# Fitting a minibinder to a HEPN domain

A histidine sits on a helix of this target, a bacterial HEPN domain-containing protein, with an arginine just before it and a tyrosine just after. Around it lie more positive charges, another tyrosine and a loop rich in alanine. A 66-residue minibinder lays two helices across this surface.

Target sequence: MKAFQEFIDKGLIRKEKIDFSQVVRVLAKAQRSAKSAKVLFADGDFEGSYQLAYEAMLLSGRALIFSHGFKPRAAGSHKITIGFVEKVLGKEETILVFKFDKMRKNRHYLIYGAGLSISETEAKNAISSAKEFVSEIEKLVQKKNPQKKLFQY

Starting binder: DEDEDEEEKKYEKLMKKLFKALMKKNKRKGNTDIEEFRKQFDELEDEVLGKDEDEIEEVIKDILNQ

Predicted complex (target, then binder):
């Protein structure tokens, strides 16, 4: 797809040899972060829950990039990851990408000390969004599993 | 990767500086509209994506001089 070439031309991603064991490990980290977000939610730590839900989405997006044979530039990697995921998921998942990007933007206010607090409802919605997002990414990453492709021949 | 972690931390530090510079500019101009601030910061984030540290520092300086 020419969309990936635009990212390469702008220096936002670079071609990388696929290490699918790394892809699987990063996805496992994403799943663990999503689980931990539920634990923090149950403990009443809504900001911590929100941040771990965001981390789950970010890690799964990175796994998607790695599974395509790319690596994002470290500077601005969060925004680059969202742009990449948008190109792969397309218009069918516009709402999920919007939620991911909104959470990234809100993170600026949380970590830069702008006085943002996260409500119980916002944390609950973040957990739900992360679960759905990670699930969609897992489906796409599994299609790229070399073991699965080998058996298809 | 330790080098990539450090580079990401440097970027976050620059983004924090950019965020604070924009806050100072809006405070000087009397702008208290949070949604307008969000739009301005989103545009700056888009502008600096792909820029190096020196280029981002220049954007920060320009904002502080406005």
């Amino acid at each position: 797809m020419k969309a990936f070439q635009e990212f390469i031309d702008k220096g936002l991603i670079r071609k990388e040899k696929i290490d699918f064991s790394q892809v699987v490990r990063v996805l496992a980290k994403a799943q663990r972060s999503a689980k931990s977000a539920k634990v923090l939610f149950a403990d009443g730590d809504f900001e911590g829950s929100y941040q771990l839900a965001y981390e789950a989405m970010l890690l799964s997006g990175r796994a998607l990039i790695f599974s395509h044979g790319f690596k994002p530039r470290a500077a601005g990697s969060h925004k680059i990851t969202i742009g990449f995921v948008e190109k792969v998921l397309g218009k069918e998942e516009t709402i999920l990408v919007f939620k991911f990007d909104k959470m990234r933007k809100n993170r600026h206010y949380l970590i830069y000390g702008a006085g943002l607090s996260i409500s119980e409802t916002e944390a609950k919605n973040a957990i739900s969004s992360a679960k759905e997002f990670v699930s969609e990414i897992e489906k796409l990453v599994q299609k790229k599993n070399p073991q699965k492709k080998l058996f298809q021949y | 990767d330790e080098d990539e972690d450090e580079e990401e931390k440097k970027y976050e530090k620059l983004m924090k500086k950019l965020f604070k510079a924009l806050m100072k500019k809006n405070k000087r101009k009397g702008n208290t509209d949070i949604e307008e601030f969000r739009k301005q910061f989103d545009e700056l984030e888009d502008e600096v994506l792909g820029k190096d540290e020196d280029e981002i520092e220049e954007v920060i300086k320009d904002i502080l001089n406005q």

That histidine is the target's H108, and the loop runs from R73 to G76. All the structures and binding effects here are computed predictions, not laboratory measurements. Each mutant is made from the working design, meaning the best binder so far, and is compared with it. Mutations always refer to binder residues.

## The first helix and the target's loop

The first mutant is E8P/E12L/E45W/G50E. The binder's E8, E12 and E45 form salt bridges with the target's R62, R107 and R104 respectively, and binder G50 makes a backbone hydrogen bond to target R73. Under these mutations, predicted binding is far worse. No reliable arrangement of the complex emerges. Losing the charge pairs is a likely cause, and proline may also distort the first helix.

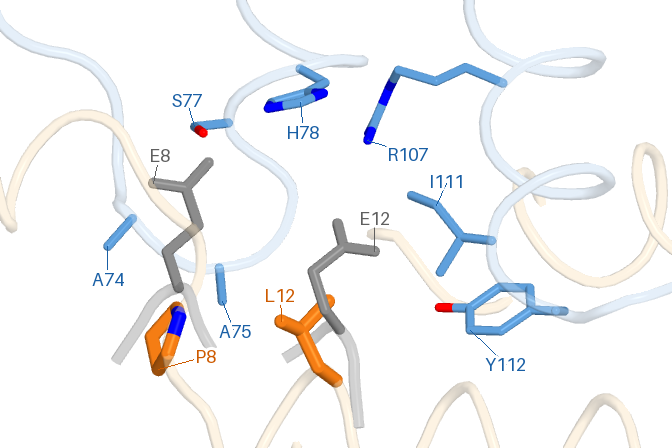
E8P/E12L, with old side chains in gray, new ones in orange and target residues, including S77, H78, R107 and Y112, in blue. In every panel, a dashed line is a polar contact in that particular model; only those that persist from model to model count as bonds in the text.

E8D shortens the glutamate that pairs with target R62 and hydrogen-bonds to S77 and H78. With this mutation, the binder is predicted to end up binding worse, and its placement becomes uncertain. Aspartate keeps the charge but is one carbon shorter, which suggests that reach matters here.

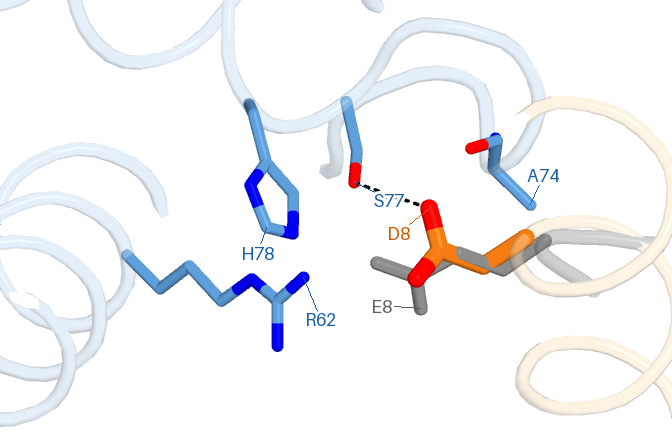
E8D beside target R62, A74, S77 and H78.

Y11M replaces a tyrosine that lies against the target's A75 and G76. The prediction on this target is a probable impairment. The methionine's contacts cannot be read with confidence. Alanine and glycine leave the loop's backbone accessible, and a flat ring plausibly covers it better than a flexible chain does.

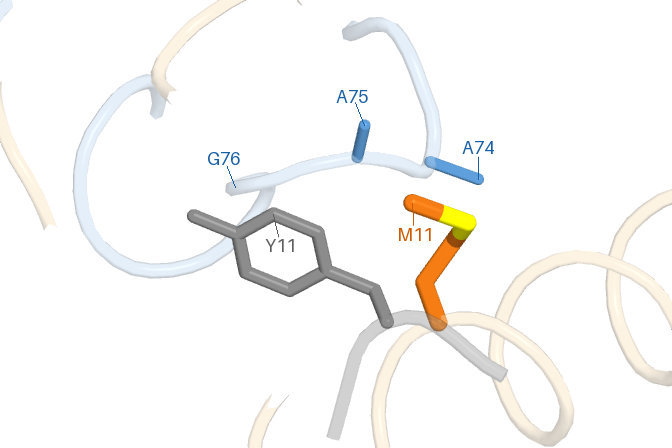
Y11M beside target A74, A75 and G76.

## The aromatic patch and the second helix

K16F/E45A/L49V/G50D alters both helices. On the target, Y112 meets binder K16, while K79, R104 and H108 meet binder E45. The binder's L49 nestles among target L12, G76, K79 and I80, and its G50 bonds to target R73. The predicted verdict is strongly affinity-reducing, with no dependable bound structure. The smaller residues at 45 and 49 may leave gaps, though no single mutation can be blamed.

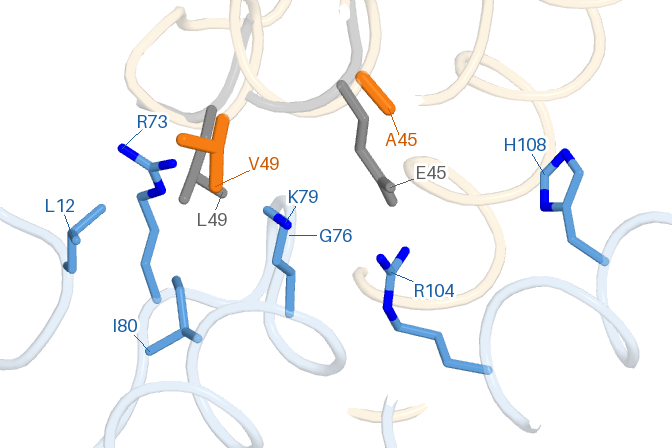
L49V/E45A with target L12, K79, I80, R104 and H108.

Y11F/F19Y/F37Y/R38E changes the binder's ring over target A75 and G76, along with its residues around target Y109. Binder F19 also reaches target H108, Y112 and A114, and binder R38 hydrogen-bonds to target N106. For this variant, the predicted strength of binding persists, and the working design stays as it is.

The new F11 keeps the loop contacts, so the hydroxyl there seems dispensable. Binder Y19 retains only target Y109, Y37 has no lasting partner, and E38 just grazes target K102. The binder's E4 and E8 gain contacts with the loop, which may offset losses here and elsewhere.

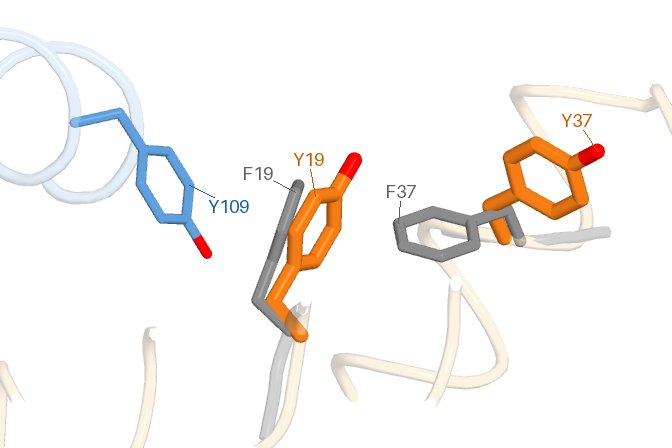
F19Y/F37Y around target Y109, with the old binder laid onto the new pose.

Y11K/M15L/F19L/F37Y revisits the same binder rings, which cover the target's loop and its Y109 patch, and adds M15, which brushes target Y112. The expected effect on affinity is severely detrimental. The binder cannot be placed reliably. Removing the rings at both 11 and 19 is a plausible cause, but the mutations cannot be judged separately.

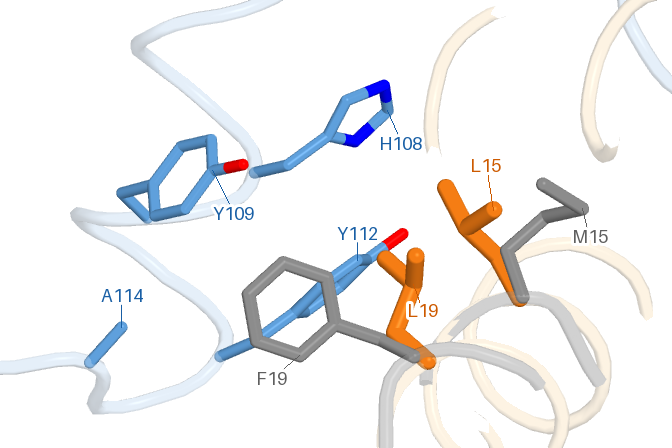
F19L/M15L near target H108, Y109, Y112 and A114, with the mutant laid onto the earlier design's pose.

D46K reverses the charge of an aspartate that forms a salt bridge with target K79. Under D46K, modelled binding to the target is worse. The resulting structure is too uncertain to interpret, but putting a lysine opposite a lysine probably turns attraction into repulsion.

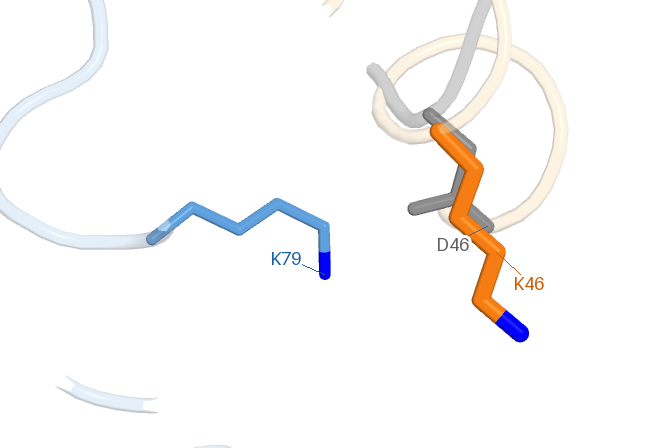
D46K beside target K79.

In M15F/F37I/L49E/K51M, the old M15 and F37 lie by target Y112 and Y109 respectively. Binder L49 occupies the hollow by target L12 and I80, and binder K51 makes a backbone hydrogen bond to target R73. This mutant ends up binding far worse in the prediction, without a trustworthy placement. One likely cost is the charged glutamate in a partly hydrophobic hollow.

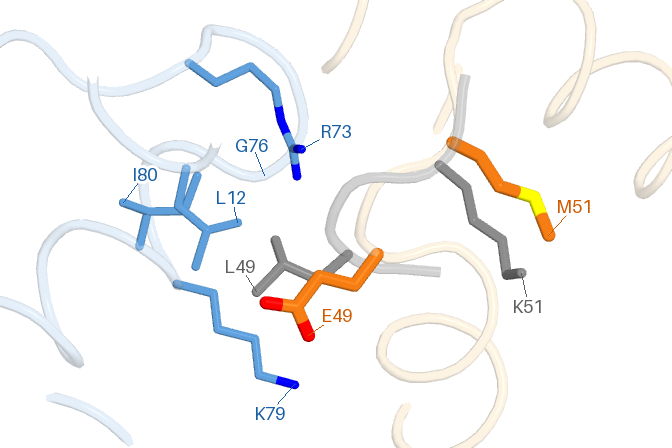
L49E/K51M with target L12, R73, G76, K79 and I80.

## Along the first helix

E7M/E8T/K16R/D52N replaces binder residues that respectively rest on target A74, pair with R62, lean against Y112 and skim R73. The forecast on the target is a probable impairment, and a large one. No credible contacts can be assigned. Threonine's short reach at position 8 fits the result with aspartate, although the other mutations may contribute.

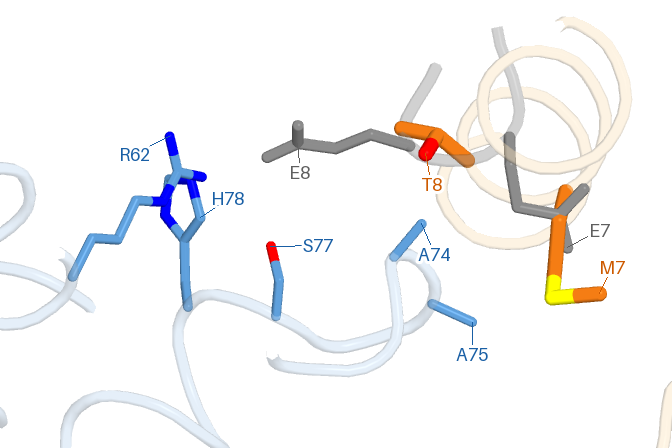
E8T/E7M near target R62, A74, S77 and H78.

M15L, now alone, swaps the methionine at the edge of target Y112 for leucine. It is predicted to be affinity-enhancing and joins the working design. The leucine makes only light contact with target H108 and Y112, so contacts hardly explain the gain. Leucine suits helices and is less flexible than methionine, so it may steady this face of the binder. Its earlier appearance in a much poorer mutant shows how a group of mutations can hide a useful one.

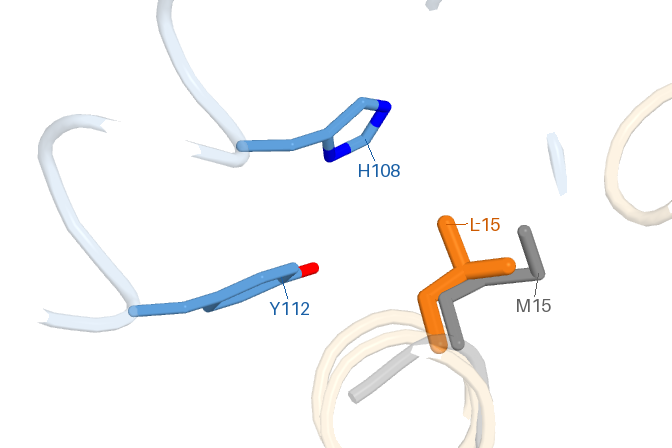
M15L beside target H108 and Y112.

E4Y replaces a glutamate that forms salt bridges with the target's R14 and K71. For the E4Y variant, the computed strength of binding grows, and the mutation is carried forward with M15L. The tyrosine lies along target K71, P72, R73 and A74 and hydrogen-bonds to the backbone of P72. Nearby, binder E8 gains contact with target A74 and loses its hydrogen bond to H78. Salt bridges compete with water, so a ring fitted against this stretch may be worth more than the charge pairs it displaces.

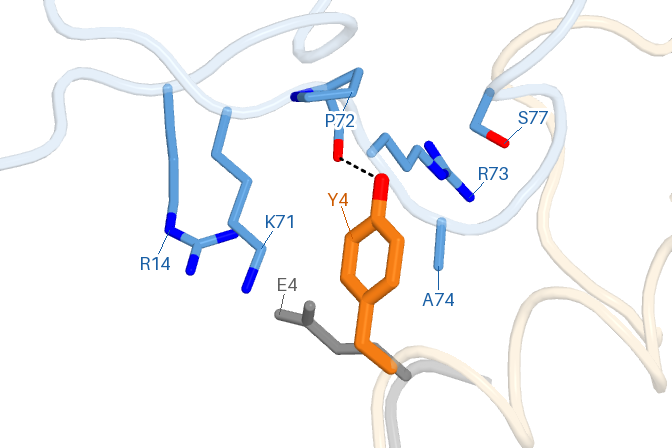
E4Y with target R14, K71, P72, R73 and A74.

## Across both helices

E8R/F19L/R38K/K51H changes the binder's partner for target R62 and S77, its ring among Y109, Y112 and A114, its hydrogen bond donor to N106 and a backbone link to R73. The predicted effect on affinity is detrimental. Binder R8 keeps only target A74, and its positive charge probably sits badly near R62. Binder L19 loses target A114, K38 loses the bond to target N106, and H51 makes no persistent contact. Any of these losses could contribute.

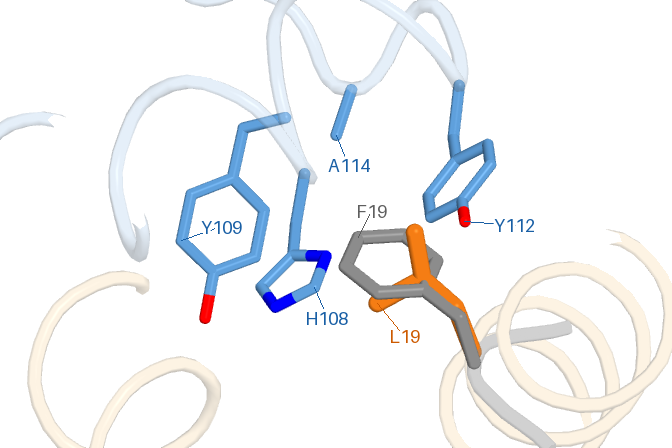
F19L among target H108, Y109, Y112 and A114.

Y4E/Y11K/L15Y/K16L exchanges the binder tyrosines that line target K71 through G76, plus the residues at 15 and 16 beside target Y112. Under this combination, binding is expected to be far worse, and the binder finds no convincing position. Glutamate at 4 has already fared worse than tyrosine, and removing the ring at 11 as well probably leaves much of the loop uncovered.

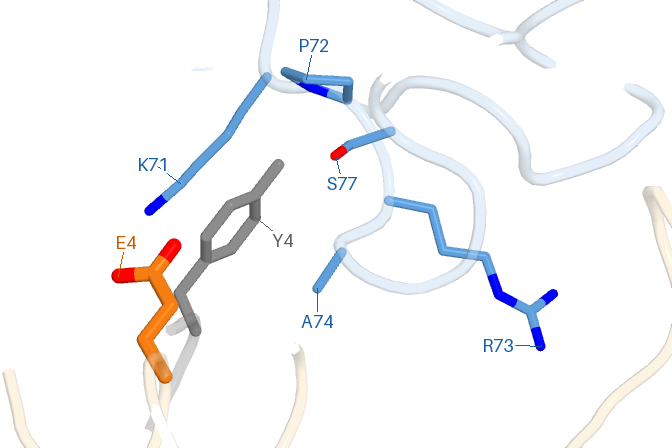
Y4E near target K71, P72, R73 and A74, with the mutant laid onto the earlier design's pose.

K16M/F19I/I34E/E45Y alters binder residues near target Y112 and Y109, together with the glutamate that touches target K79, pairs with R104 and hydrogen-bonds to H108. As modelled, the binder ends up binding far worse.

The new Y45 lies against target R104, K105 and H108 and keeps the hydrogen bond, but it cannot form the salt bridge. Binder M16 and I19 still meet the target's aromatic patch, and E34 grazes target L116. Farther along, binder L49 loses target I80, and the backbone bonds to target R73 disappear. The bulky, neutral tyrosine may both cost a charge pair and displace the end of the second helix.

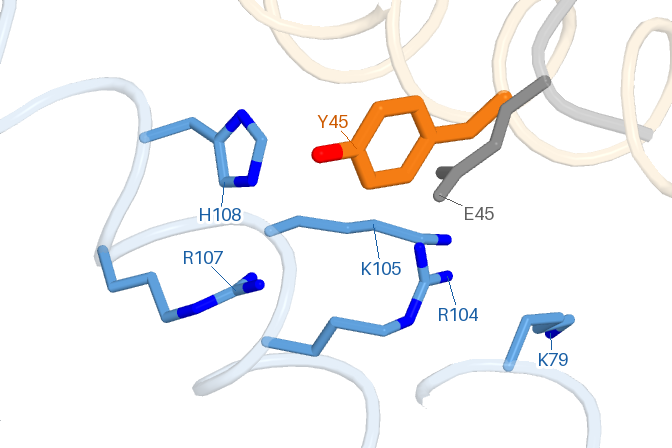
E45Y with target K79, R104, K105 and H108.

## The hollow and the charged contacts

E2L/E7K/L49F/G50E spans both ends of the binder's helical pair. Its E2 has no regular partner, E7 skims target A74, L49 sits among target L12, G76, K79 and I80, and G50 bonds to target R73. The prediction on the target is a probable improvement, and all four mutations enter the working design.

The new F49 keeps the leucine's neighbors and makes a backbone hydrogen bond to target R73, while binder positions 50 and 51 lose theirs. Binder E8 also settles against target S77. Since the binder's L2, K7 and E50 make little or no contact, fuller packing by phenylalanine is a tempting explanation, but no mutant isolates it.

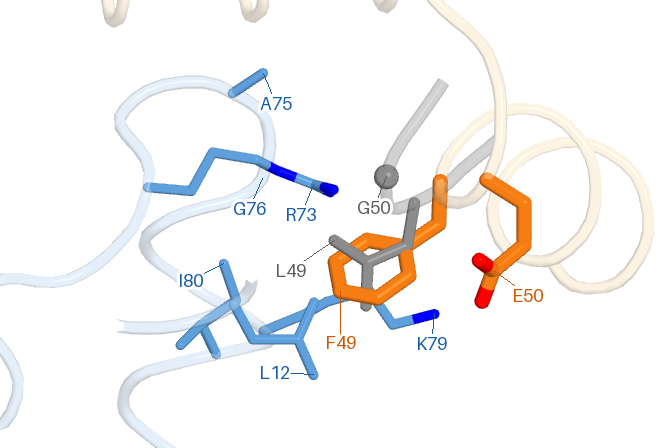
L49F/G50E with target L12, R73, G76, K79 and I80.

E8Q removes the charge from the glutamate that pairs with target R62 and contacts A74 and S77. The mutation is predicted to be roughly affinity-neutral, and the working design keeps E8. Glutamine gives up the salt bridge but still touches target A74 and hydrogen-bonds to S77. Set beside E8D, this suggests that length and hydrogen bonding matter more than charge, with the caveat that the two were tried in different working designs.

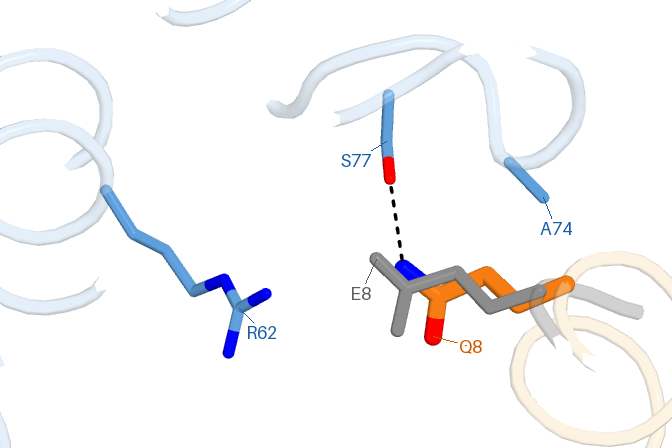
E8Q beside target R62, A74 and S77.

D42A trims an aspartate that rests against target K105 and forms a salt bridge with it. For this variant, the predicted strength of binding shrinks. Alanine makes no sustained contact with the target, so the loss of that pairing is the likely reason.

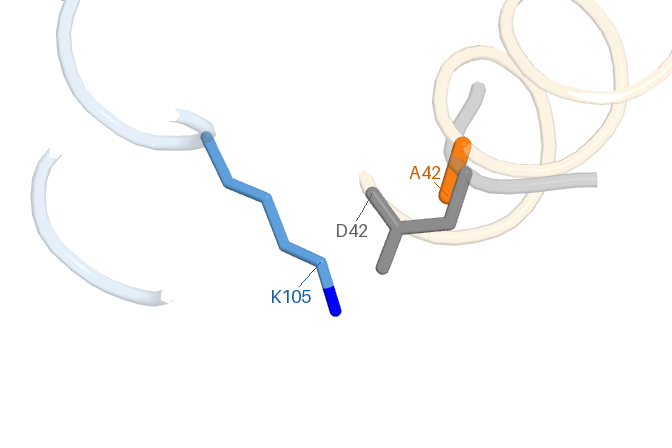
D42A beside target K105.

## The interface as a whole

The best design carries E2L/E4Y/E7K/M15L/L49F/G50E and is predicted to bind far better than the starting binder.

Final sequence: DLDYDEKEKKYEKLLKKLFKALMKKNKRKGNTDIEEFRKQFDELEDEVFEKDEDEIEEVIKDILNQ

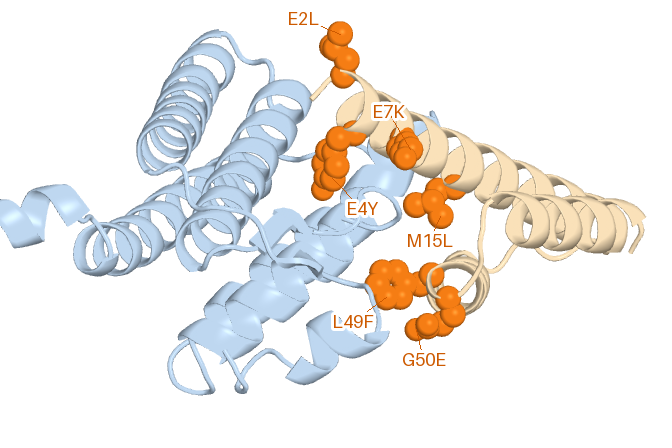
The final complex, with the target in pale blue, the binder in pale orange and side chains that differ from the start as orange spheres.

The predictions favor a binder that covers the target's K71 to G76 stretch with rings: tyrosine at binder position 4, and tyrosine or possibly phenylalanine at 11. Between them, position 8 does best with the reach and hydrogen bonding of glutamate or glutamine. Near the target's H108, Y109 and Y112, leucine is preferred to methionine at binder position 15. The best design keeps its F19, F37 and R38 there, though that group tolerates some change.

On the second helix, the predictions favor acids at 42 and 46, facing target K105 and K79. They also point to glutamate at 45, facing target R104 and H108, and to a large hydrophobic residue at 49, though the evidence for both comes only from combined mutations. The changes to avoid are shortening position 8, removing the ring at 11, and stripping or reversing the charges that meet the target's K105 and K79.